Designing a minibinder against a Nudix hydrolase domain-containing protein

The target is a Nudix hydrolase domain-containing protein, with the sequence: MIHNLRRAWEDVILPIWQRPKRVQVAALCYRETPLGKEVLLITSRDTGRWIVPKGWPIDGLDGAGTALQEAWEEAGVSKADIEAEPIGFYDYDKRLTDGMTTPVIAQVYLIRVRHIKDDYPEVELRKRRWMTPTSAAELVSEPDLKEILLNL

The starting minibinder has the sequence: QKRTLDFDDPENVRYFIRGNEQAARNATSGGQRRLARQNVRDLRRLLPLAIRRQRRRRRRRRHQ

Backbone model:
């Protein structure tokens, strides 16, 4: 009774713990200062927790392009350099509009910020803050993201 | 390899506009489509500013 279950697996609705995690793109924005690196965190819109800019992949952009757009929209990053490949990933539970949650893997792109603007799409919806990687690691919730921050 | 971004560069802004226009065409839900279209609107408001800044930079370079 064993069929080719790989293809069937992709077409079947499974319990949440058996579903492939959905992928998001995260933007780890940093700048160099005379005292070392600082990272740019923002508050989430729903809970006010400190997070990095992130969002769903934009089909017409690659992962790096998506990360840059999220960094612009959510944090005002207007000039930057970005690595083409992610430097790491972290898991979190995303709250959906209906109140349910879904597991997500966020792929982290490293962005060296050259300029931020004070007028940007989500300025009225989120706070943003430069802080040391150690301070950022204390504020974010996800263990793998803490590790990425501490190894900057 | 690193990629450089400058939202004061009209070609960079157009790149993001085209990407979001494609995302709107390919969207499988109304929510995805609305988000992509909102992104296009926001980026299109930025484009005239980027064009004006590019023109000012070109004029300043002529006087150097």
């Amino acid at each position: 009774m064993i069929h080719n279950l790989r293809r069937a697996w992709e077409d079947v609705i499974l319990p949440i713990w058996q579903r492939p995690k959905r992928v998001q793109v995260a933007a780890l924005c940093y700048r160099e200062t005379p005292l070392g690196k600082e990272v740019l965190l923002i508050t989430s819109r729903d809970t006010g927790r400190w997070i990095v800019p992130k969002g769903w992949p934009i089909d017409g952009l690659d992962g790096a392009g998506t990360a840059l757009q999220e960094a612009w929209e959510e944090a005002g990053v207007s000039k930057a350099d970005i690595e083409a490949e992610p430097i790491g990933f972290y898991d979190y539970d995303k709250r959906l509009t209906d109140g349910m949650t879904t597991p997500v893997i966020a792929q982290v792109y490293l962005i060296r910020v050259r300029h931020i603007k004070d007028d940007y799409p989500e300025v009225e919806l989120r706070k943003r803050r430069w802080m040391t990687p150690t301070s950022a690691a204390e504020l974010v919730s996800e263990p793998d993201l803490k590790e990425i921050l501490l190894n900057l | 390899q690193k990629r450089t971004l400058d939202f004061d560069d009209p070609e960079n802004v157009r790149y993001f506009i085209r990407g979001n226009e494609q995302a709107a065409r390919n969207a499988t839900s109304g929510g995805q489509r609305r988000l992509a279209r909102q992104n296009v609107r926001d980026l299109r408001r930025l484009l005239p500013l980027a064009i004006r800044r590019q023109r000012r930079r070109r004029r300043r370079r002529r006087h150097q």

Every structure and every effect on binding described here is computed, not measured.

What happens when the binder takes Gln1Met/Leu5His/Asn20Tyr? Gln1 makes a backbone hydrogen bond with target Ala84, and Asn20, in the binder's first helix, hydrogen-bonds to target Gln69. Leu5, in the binder's strand, packs against target Leu68 and has backbone hydrogen bonds to Ala80 and Arg114. The variant is a far poorer predicted binder than the start, with no reliable placement on the target. Polar histidine may suit the greasy spot beside Leu68 badly, but any of the mutations could be responsible.

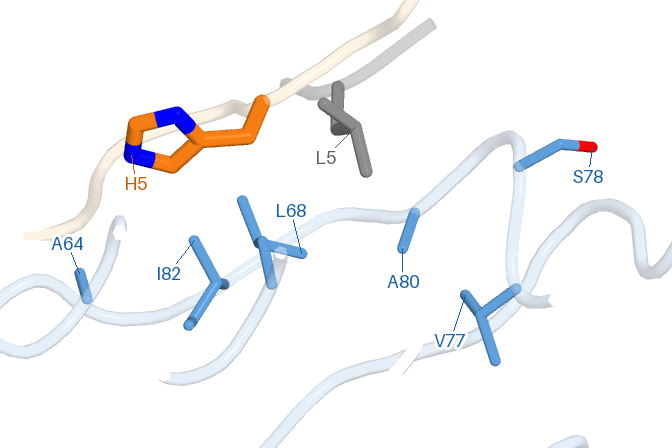
Leu5His near target Leu68, Val77, Ser78 and Ala80, with the old side chain in gray, the new one in orange and target residues in blue. These views use one predicted model apiece and draw its polar contacts as dashes; the text follows the consensus of the predictions, so the two can differ.

What does Gln22Glu do to the starting design, where this first-helix residue rests against target Gly60? Predicted binding stays about the same, and the mutation is not kept. Glutamate, similar in shape, makes the same contact. An unfavorable pairing of binder Asp42 with target Glu73 also disappears, to no evident benefit.

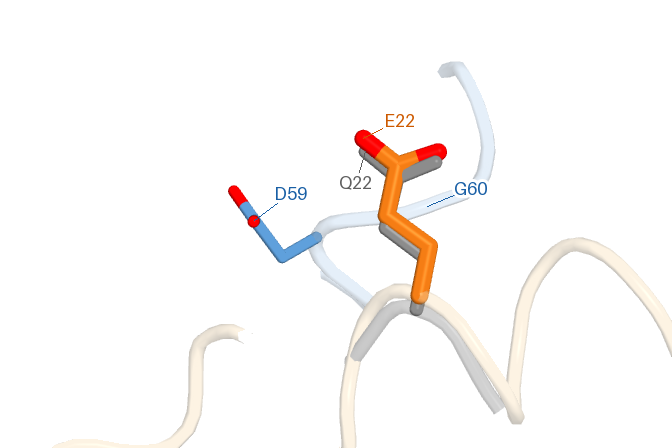
Gln22Glu beside target Asp59 and Gly60.

How does Phe7Pro fare? Binder Phe7, in the loop after the strand, lies against target Trp72 and Ser78 and makes a backbone hydrogen bond with Ser78. This step gives a poorer predicted binder. Proline only grazes Ser78 and Lys79, and contacts shift elsewhere: binder Asp6 gains a salt bridge to target Lys79, while binder Thr4 loses its hydrogen bond to target Asp81. Proline has no backbone NH to donate and little reach toward Trp72, which probably explains the decline.

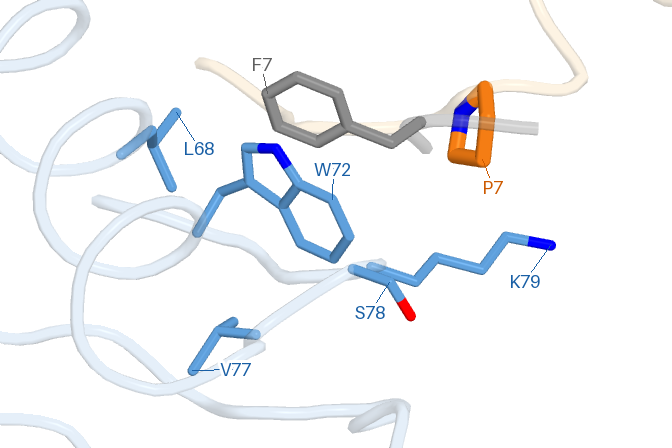
Phe7Pro near target Trp72, Ser78 and Lys79.

What about Gln1Asn/Asp8Asn/Asn20Ser? Besides the bonds from binder Gln1 to target Ala84 and binder Asn20 to target Gln69, this involves the loop residue Asp8, which forms salt bridges with target Lys79 and Lys117. The result is a far poorer predicted binder with no dependable pose. Asparagine lacks the charge for those bridges and serine may fall short of Gln69, though the effects cannot be separated.

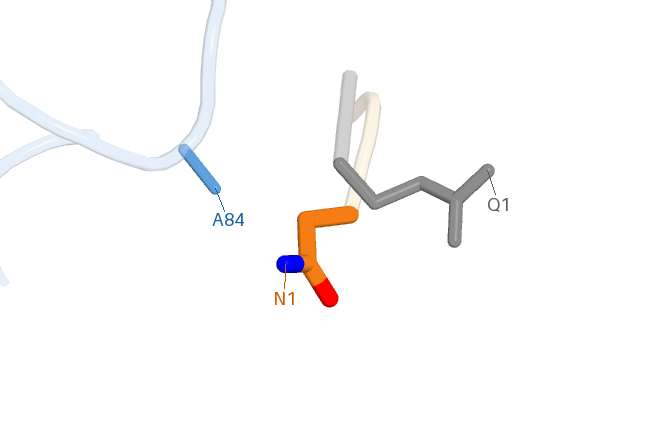
Gln1Asn beside target Ala84.

What follows from Asp6Leu, at a binder strand position that packs against target Lys79? Predicted binding is far poorer, and no convincing complex emerges. Leucine is close to aspartate in size, so the likely loss is the negative charge near the lysine, or a polar side chain that suits the end of the strand.

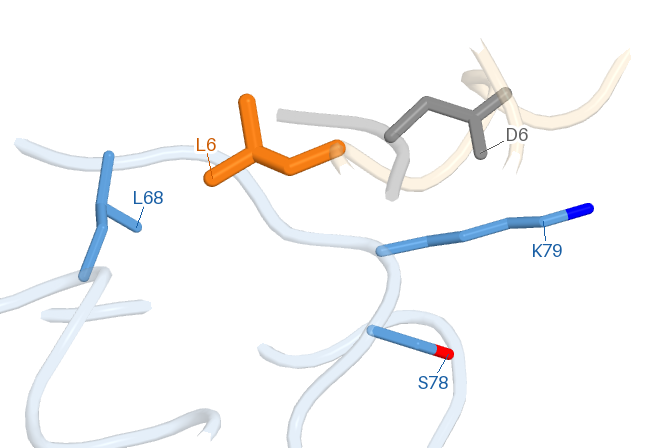
Asp6Leu, laid onto the earlier design's pose, near target Leu68, Ser78 and Lys79.

How does the binder respond to Phe7Gly, which removes the ring lying against target Trp72 and Ser78? It becomes a far poorer predicted binder, without a trustworthy pose. Glycine keeps the backbone NH that proline lacks, so that group alone seems insufficient. The position probably needs a side chain to cover Trp72, and glycine may also loosen the loop.

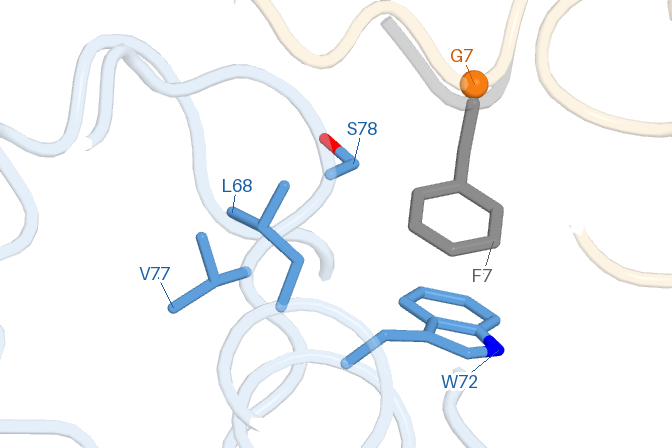
Phe7Gly near target Leu68, Trp72, Val77 and Ser78.

What comes of Gly19His, where the binder's first helix just brushes target Ile58, Gly60 and Leu61? A far poorer predicted binder results, and its position on the target is uncertain. Such light contact can mislead: glycine probably lets the helix approach this target loop closely, leaving no room for a ring.

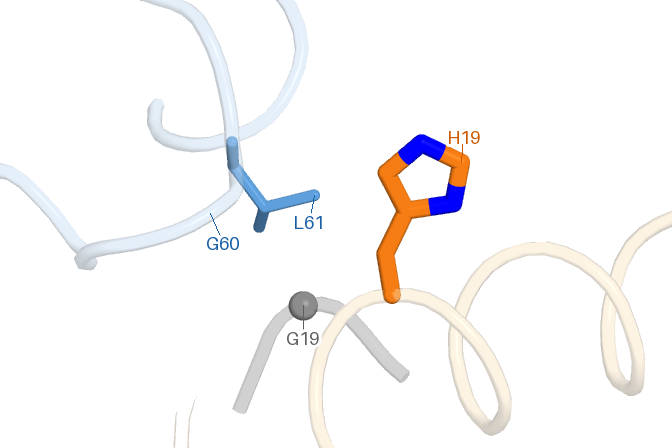
Gly19His beside target Gly60 and Leu61.

And Phe16Lys? From the same helix, binder Phe16 packs against target Leu61, Gly65, Leu68 and Gln69. The lysine variant is a far poorer predicted binder and finds no settled pose. The patch is largely nonpolar, so exchanging a broad ring for a charged chain likely sacrifices packing and puts a charge where water cannot easily reach it.

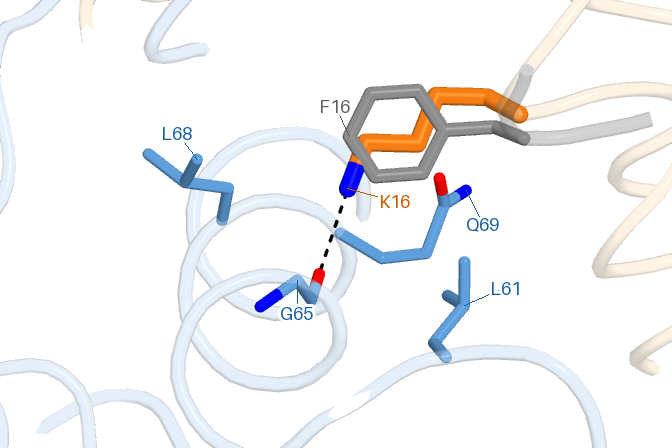
Phe16Lys among target Leu61, Gly65, Leu68 and Gln69.

Where does Leu5Phe/Asp6Leu/Gln22Tyr lead? These binder residues rest against target Leu68, Lys79 and Gly60, respectively. Together the mutations make a far poorer predicted binder, again with no credible complex. Asp6Leu does this by itself, so the step says little about either aromatic replacement.

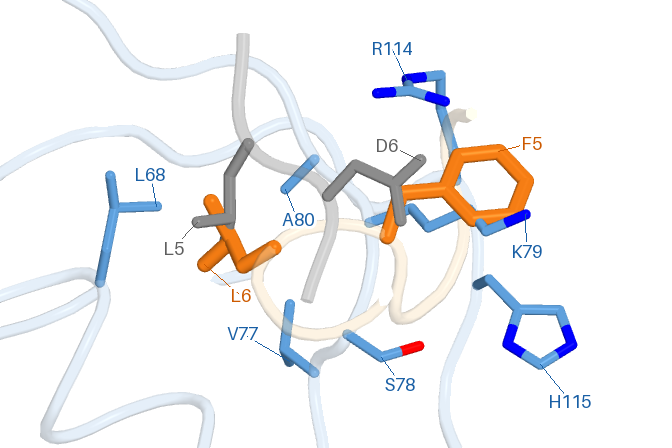
Leu5Phe/Asp6Leu, laid onto the earlier design's pose, near target Leu68, Val77, Lys79 and Ala80.

What does Phe7Met do at the binder position that meets target Trp72 and Ser78? It yields a better predicted binder, which replaces the start as the best design so far. Methionine keeps the packing on both residues and the backbone bond to Ser78. Binder Leu5 now also packs against target Val77, Ser78 and Ala80, and binder Asp42 no longer sits close to target Glu73. Unlike proline or glycine, methionine can still cover Trp72, and its flexibility may let the strand settle more snugly than phenylalanine allows.

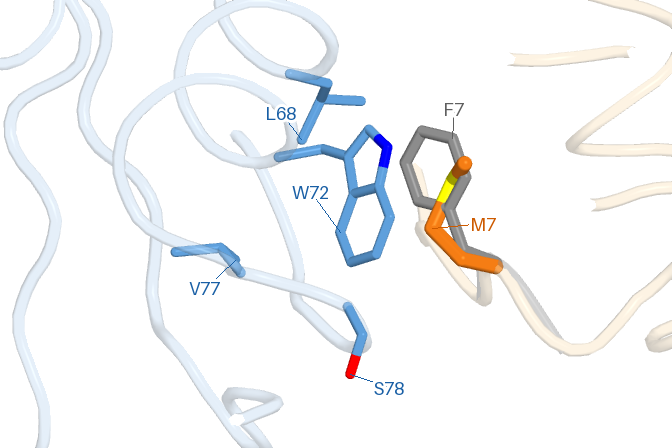
Phe7Met near target Leu68, Trp72, Val77 and Ser78.

With Met7 in place, what is the effect of Gln22Glu, at the binder's contact with target Gly60? The variant is neither a better nor a poorer predicted binder, so glutamine stays. Glutamate touches Gly60 as before, suggesting that this contact depends little on charge.

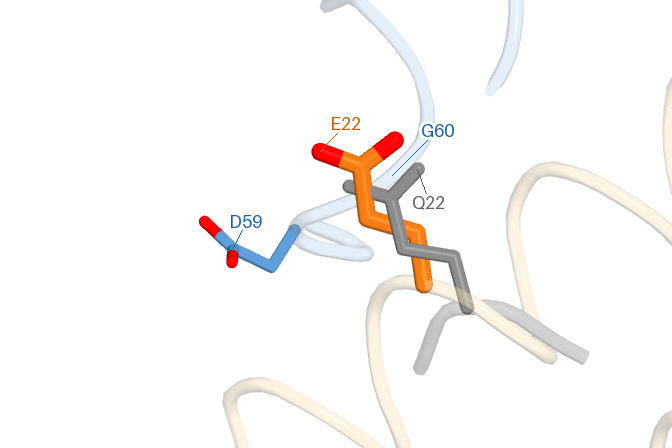
Gln22Glu in the Met7 design, beside target Asp59 and Gly60.

How about Arg55Ala, at a position in the binder's second helix with no lasting target contact? Predicted binding is essentially unchanged, and the mutation is left behind. Alanine makes no contact either, and the loss of packing between binder Lys2 and target Glu83 has no apparent cost.

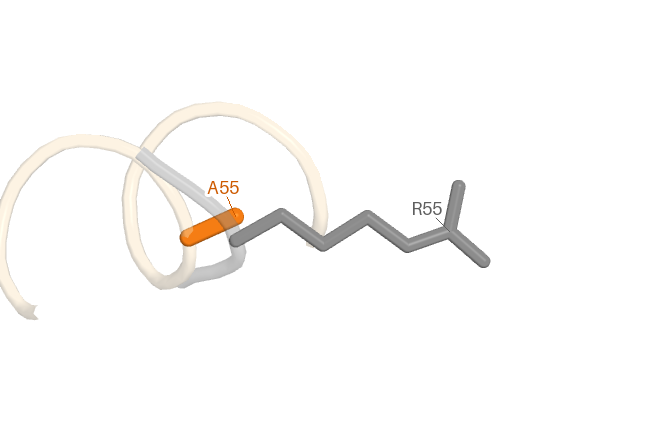
Arg55Ala, with no target residue near enough to draw.

What happens with Lys2Ile/Arg3Val/Leu43Phe? In the binder's strand, Lys2 packs against target Glu83, while Arg3 forms a salt bridge with target Asp62 and meets Ile82 through packing and a backbone hydrogen bond. Leu43, in the second helix, has no steady target contact. The combination is a better predicted binder and becomes the best design so far. Phe43 now packs against target Gln69 and Trp72. Ile2 only skims Ile82, and Val3 keeps just the backbone bond, giving up the salt bridge. A backbone bond between binder Gly19 and target Gly60 is also lost. The new ring may add useful packing, and isoleucine and valine both favor strands, but no single mutation can be credited.

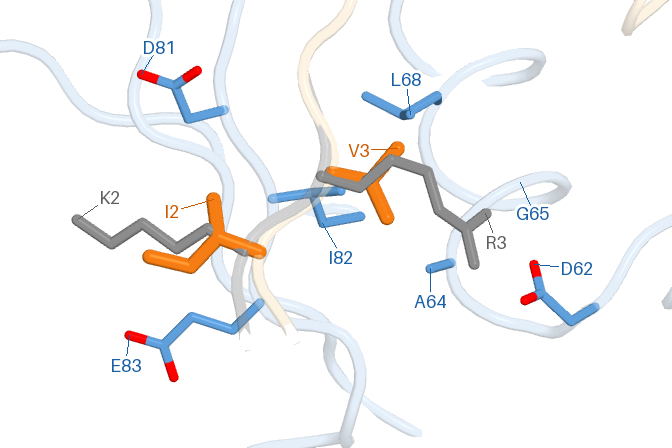
Lys2Ile/Arg3Val near target Asp62, Asp81, Ile82 and Glu83.

What does Thr4Val do to this design, in which the strand residue Thr4 hydrogen-bonds to target Asp81? It leaves predicted binding about level and is not adopted. Valine has threonine's branched shape without the hydroxyl, and only lightly touches target Ala80, Asp81 and Arg114. The hydrogen bond appears dispensable, perhaps because valine supports the strand equally well.

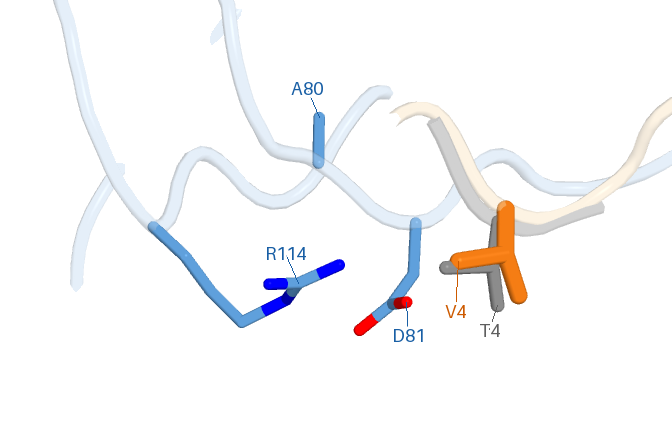
Thr4Val near target Ala80, Asp81 and Arg114.

What about His63Arg, near the end of the binder's second helix and without steady target contact? The variant is a comparable predicted binder and is not kept. Arginine finds no partner either, so the added charge probably lies too far away to matter.

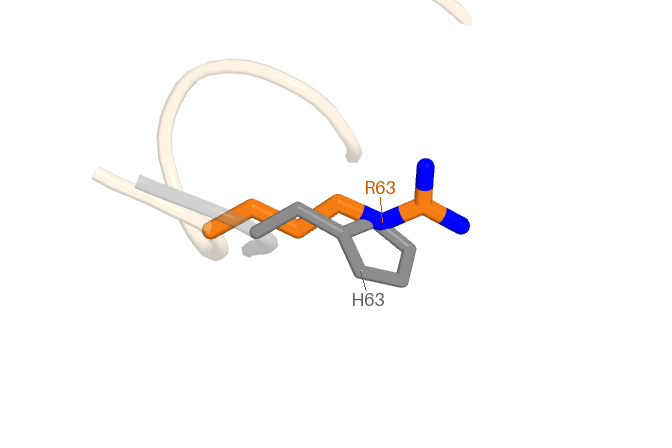
His63Arg, with no target residue near enough to draw.

How does Gln22Glu/Gln38Glu/His63Arg compare with the best design so far? Binder Gln22 rests on target Gly60, while Gln38 and His63, in the second helix, make no regular contact. There is no appreciable change in predicted binding, and none of the mutations is retained. Glu38 and Arg63 remain clear of the target. Glu22 still meets Gly60 and lies near the like charge of target Asp59, a repulsion that water may soften.

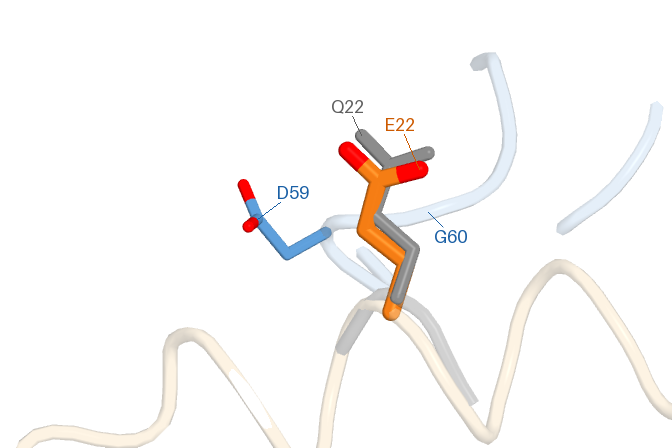
Gln22Glu, from the combined variant, beside target Asp59 and Gly60.

And Gln22Glu alone, at the same contact with target Gly60, now that the binder carries Ile2, Val3, Met7 and Phe43? The two designs are similar predicted binders, and glutamine remains. Glutamate preserves the packing on Gly60, consistent with a position that accepts either amide or acid.

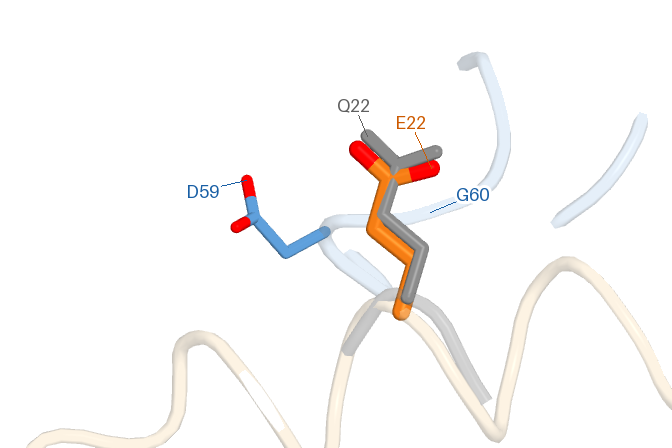
Gln22Glu alone, beside target Asp59 and Gly60.

What comes of Arg59Ala, in an arginine-rich stretch of the binder's second helix that has no sustained contact with the target? Predicted binding holds steady, and the mutation is set aside. Alanine is likewise out of contact, so this arginine seems to contribute little to recognition.

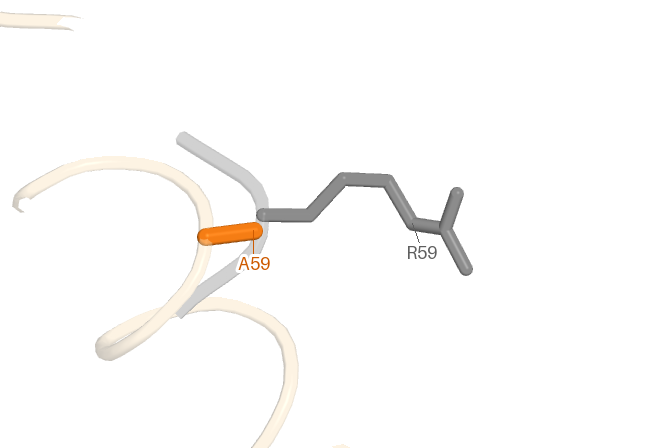
Arg59Ala, with no target residue near enough to draw.

What results from Thr4Val/Gln22Glu/His63Arg, where binder Thr4 bonds to target Asp81, Gln22 touches target Gly60 and His63 has no steady partner? This is about as good a predicted binder as the best design so far, and does not replace it. Val4 grazes target Ala80, Asp81 and Arg114, Glu22 stays on Gly60, and Arg63 remains unengaged. Mutations that are neutral separately prove neutral together.

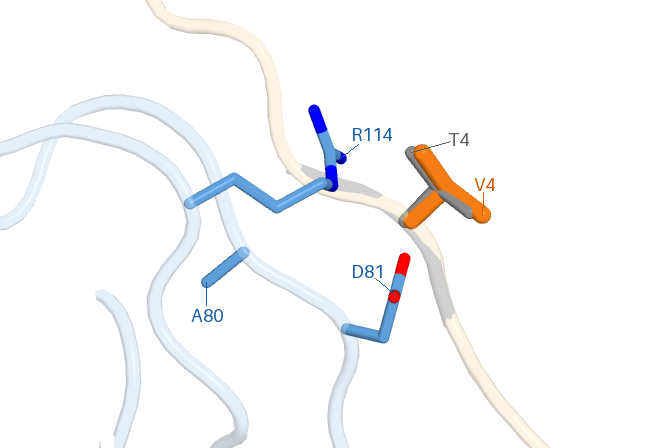
Thr4Val, from the combined variant, near target Ala80, Asp81 and Arg114.

The best design overall carries Lys2Ile/Arg3Val/Phe7Met/Leu43Phe. It is a far better predicted binder than the start, with a confidently modelled interface.

Its sequence is: QIVTLDMDDPENVRYFIRGNEQAARNATSGGQRRLARQNVRDFRRLLPLAIRRQRRRRRRRRHQ

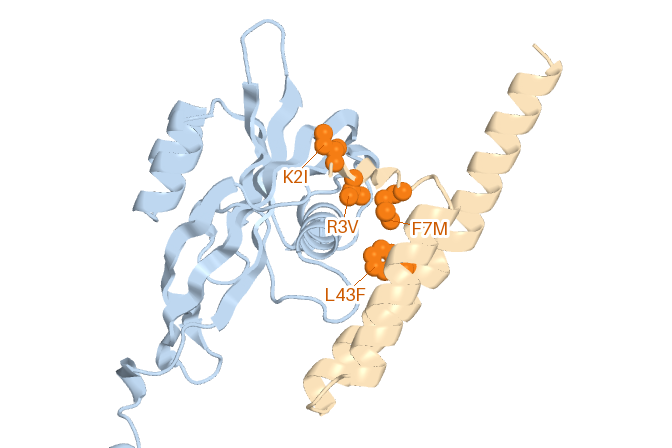
The final complex, with the target in pale blue, the binder in pale orange and the side chains that differ from the start as orange spheres.

The predictions favor a binder that pairs its backbone with the target's strand, from binder positions 3, 5 and 7 to target Ile82, Ala80 and Ser78, and covers the neighboring helix with nonpolar side chains. Binder Leu5 sits against target Leu68 and Val77, and Phe16 spans Leu61, Leu68 and Gln69, with Tyr15 alongside. Position 7 needs a substantial nonpolar side chain on target Trp72, and methionine does best among those tried. Binder Phe43 and Leu46 also cover Trp72, although Phe43 is favored only in combination with Ile2 and Val3.

Around this core, the predictions favor aspartate at binder position 6, beside target Lys79, and glycine at 19, beside the target's Gly60 loop. Binder Asp8, paired with target Lys117, and Asn20, bonded to target Gln69, are sensible to keep, though neither is tested alone. The computed outcomes argue against proline or glycine at binder position 7, leucine at 6, lysine at 16 and a bulky residue such as histidine at 19. The mutations tried at binder positions 4, 22, 38, 55, 59 and 63 make little predicted difference.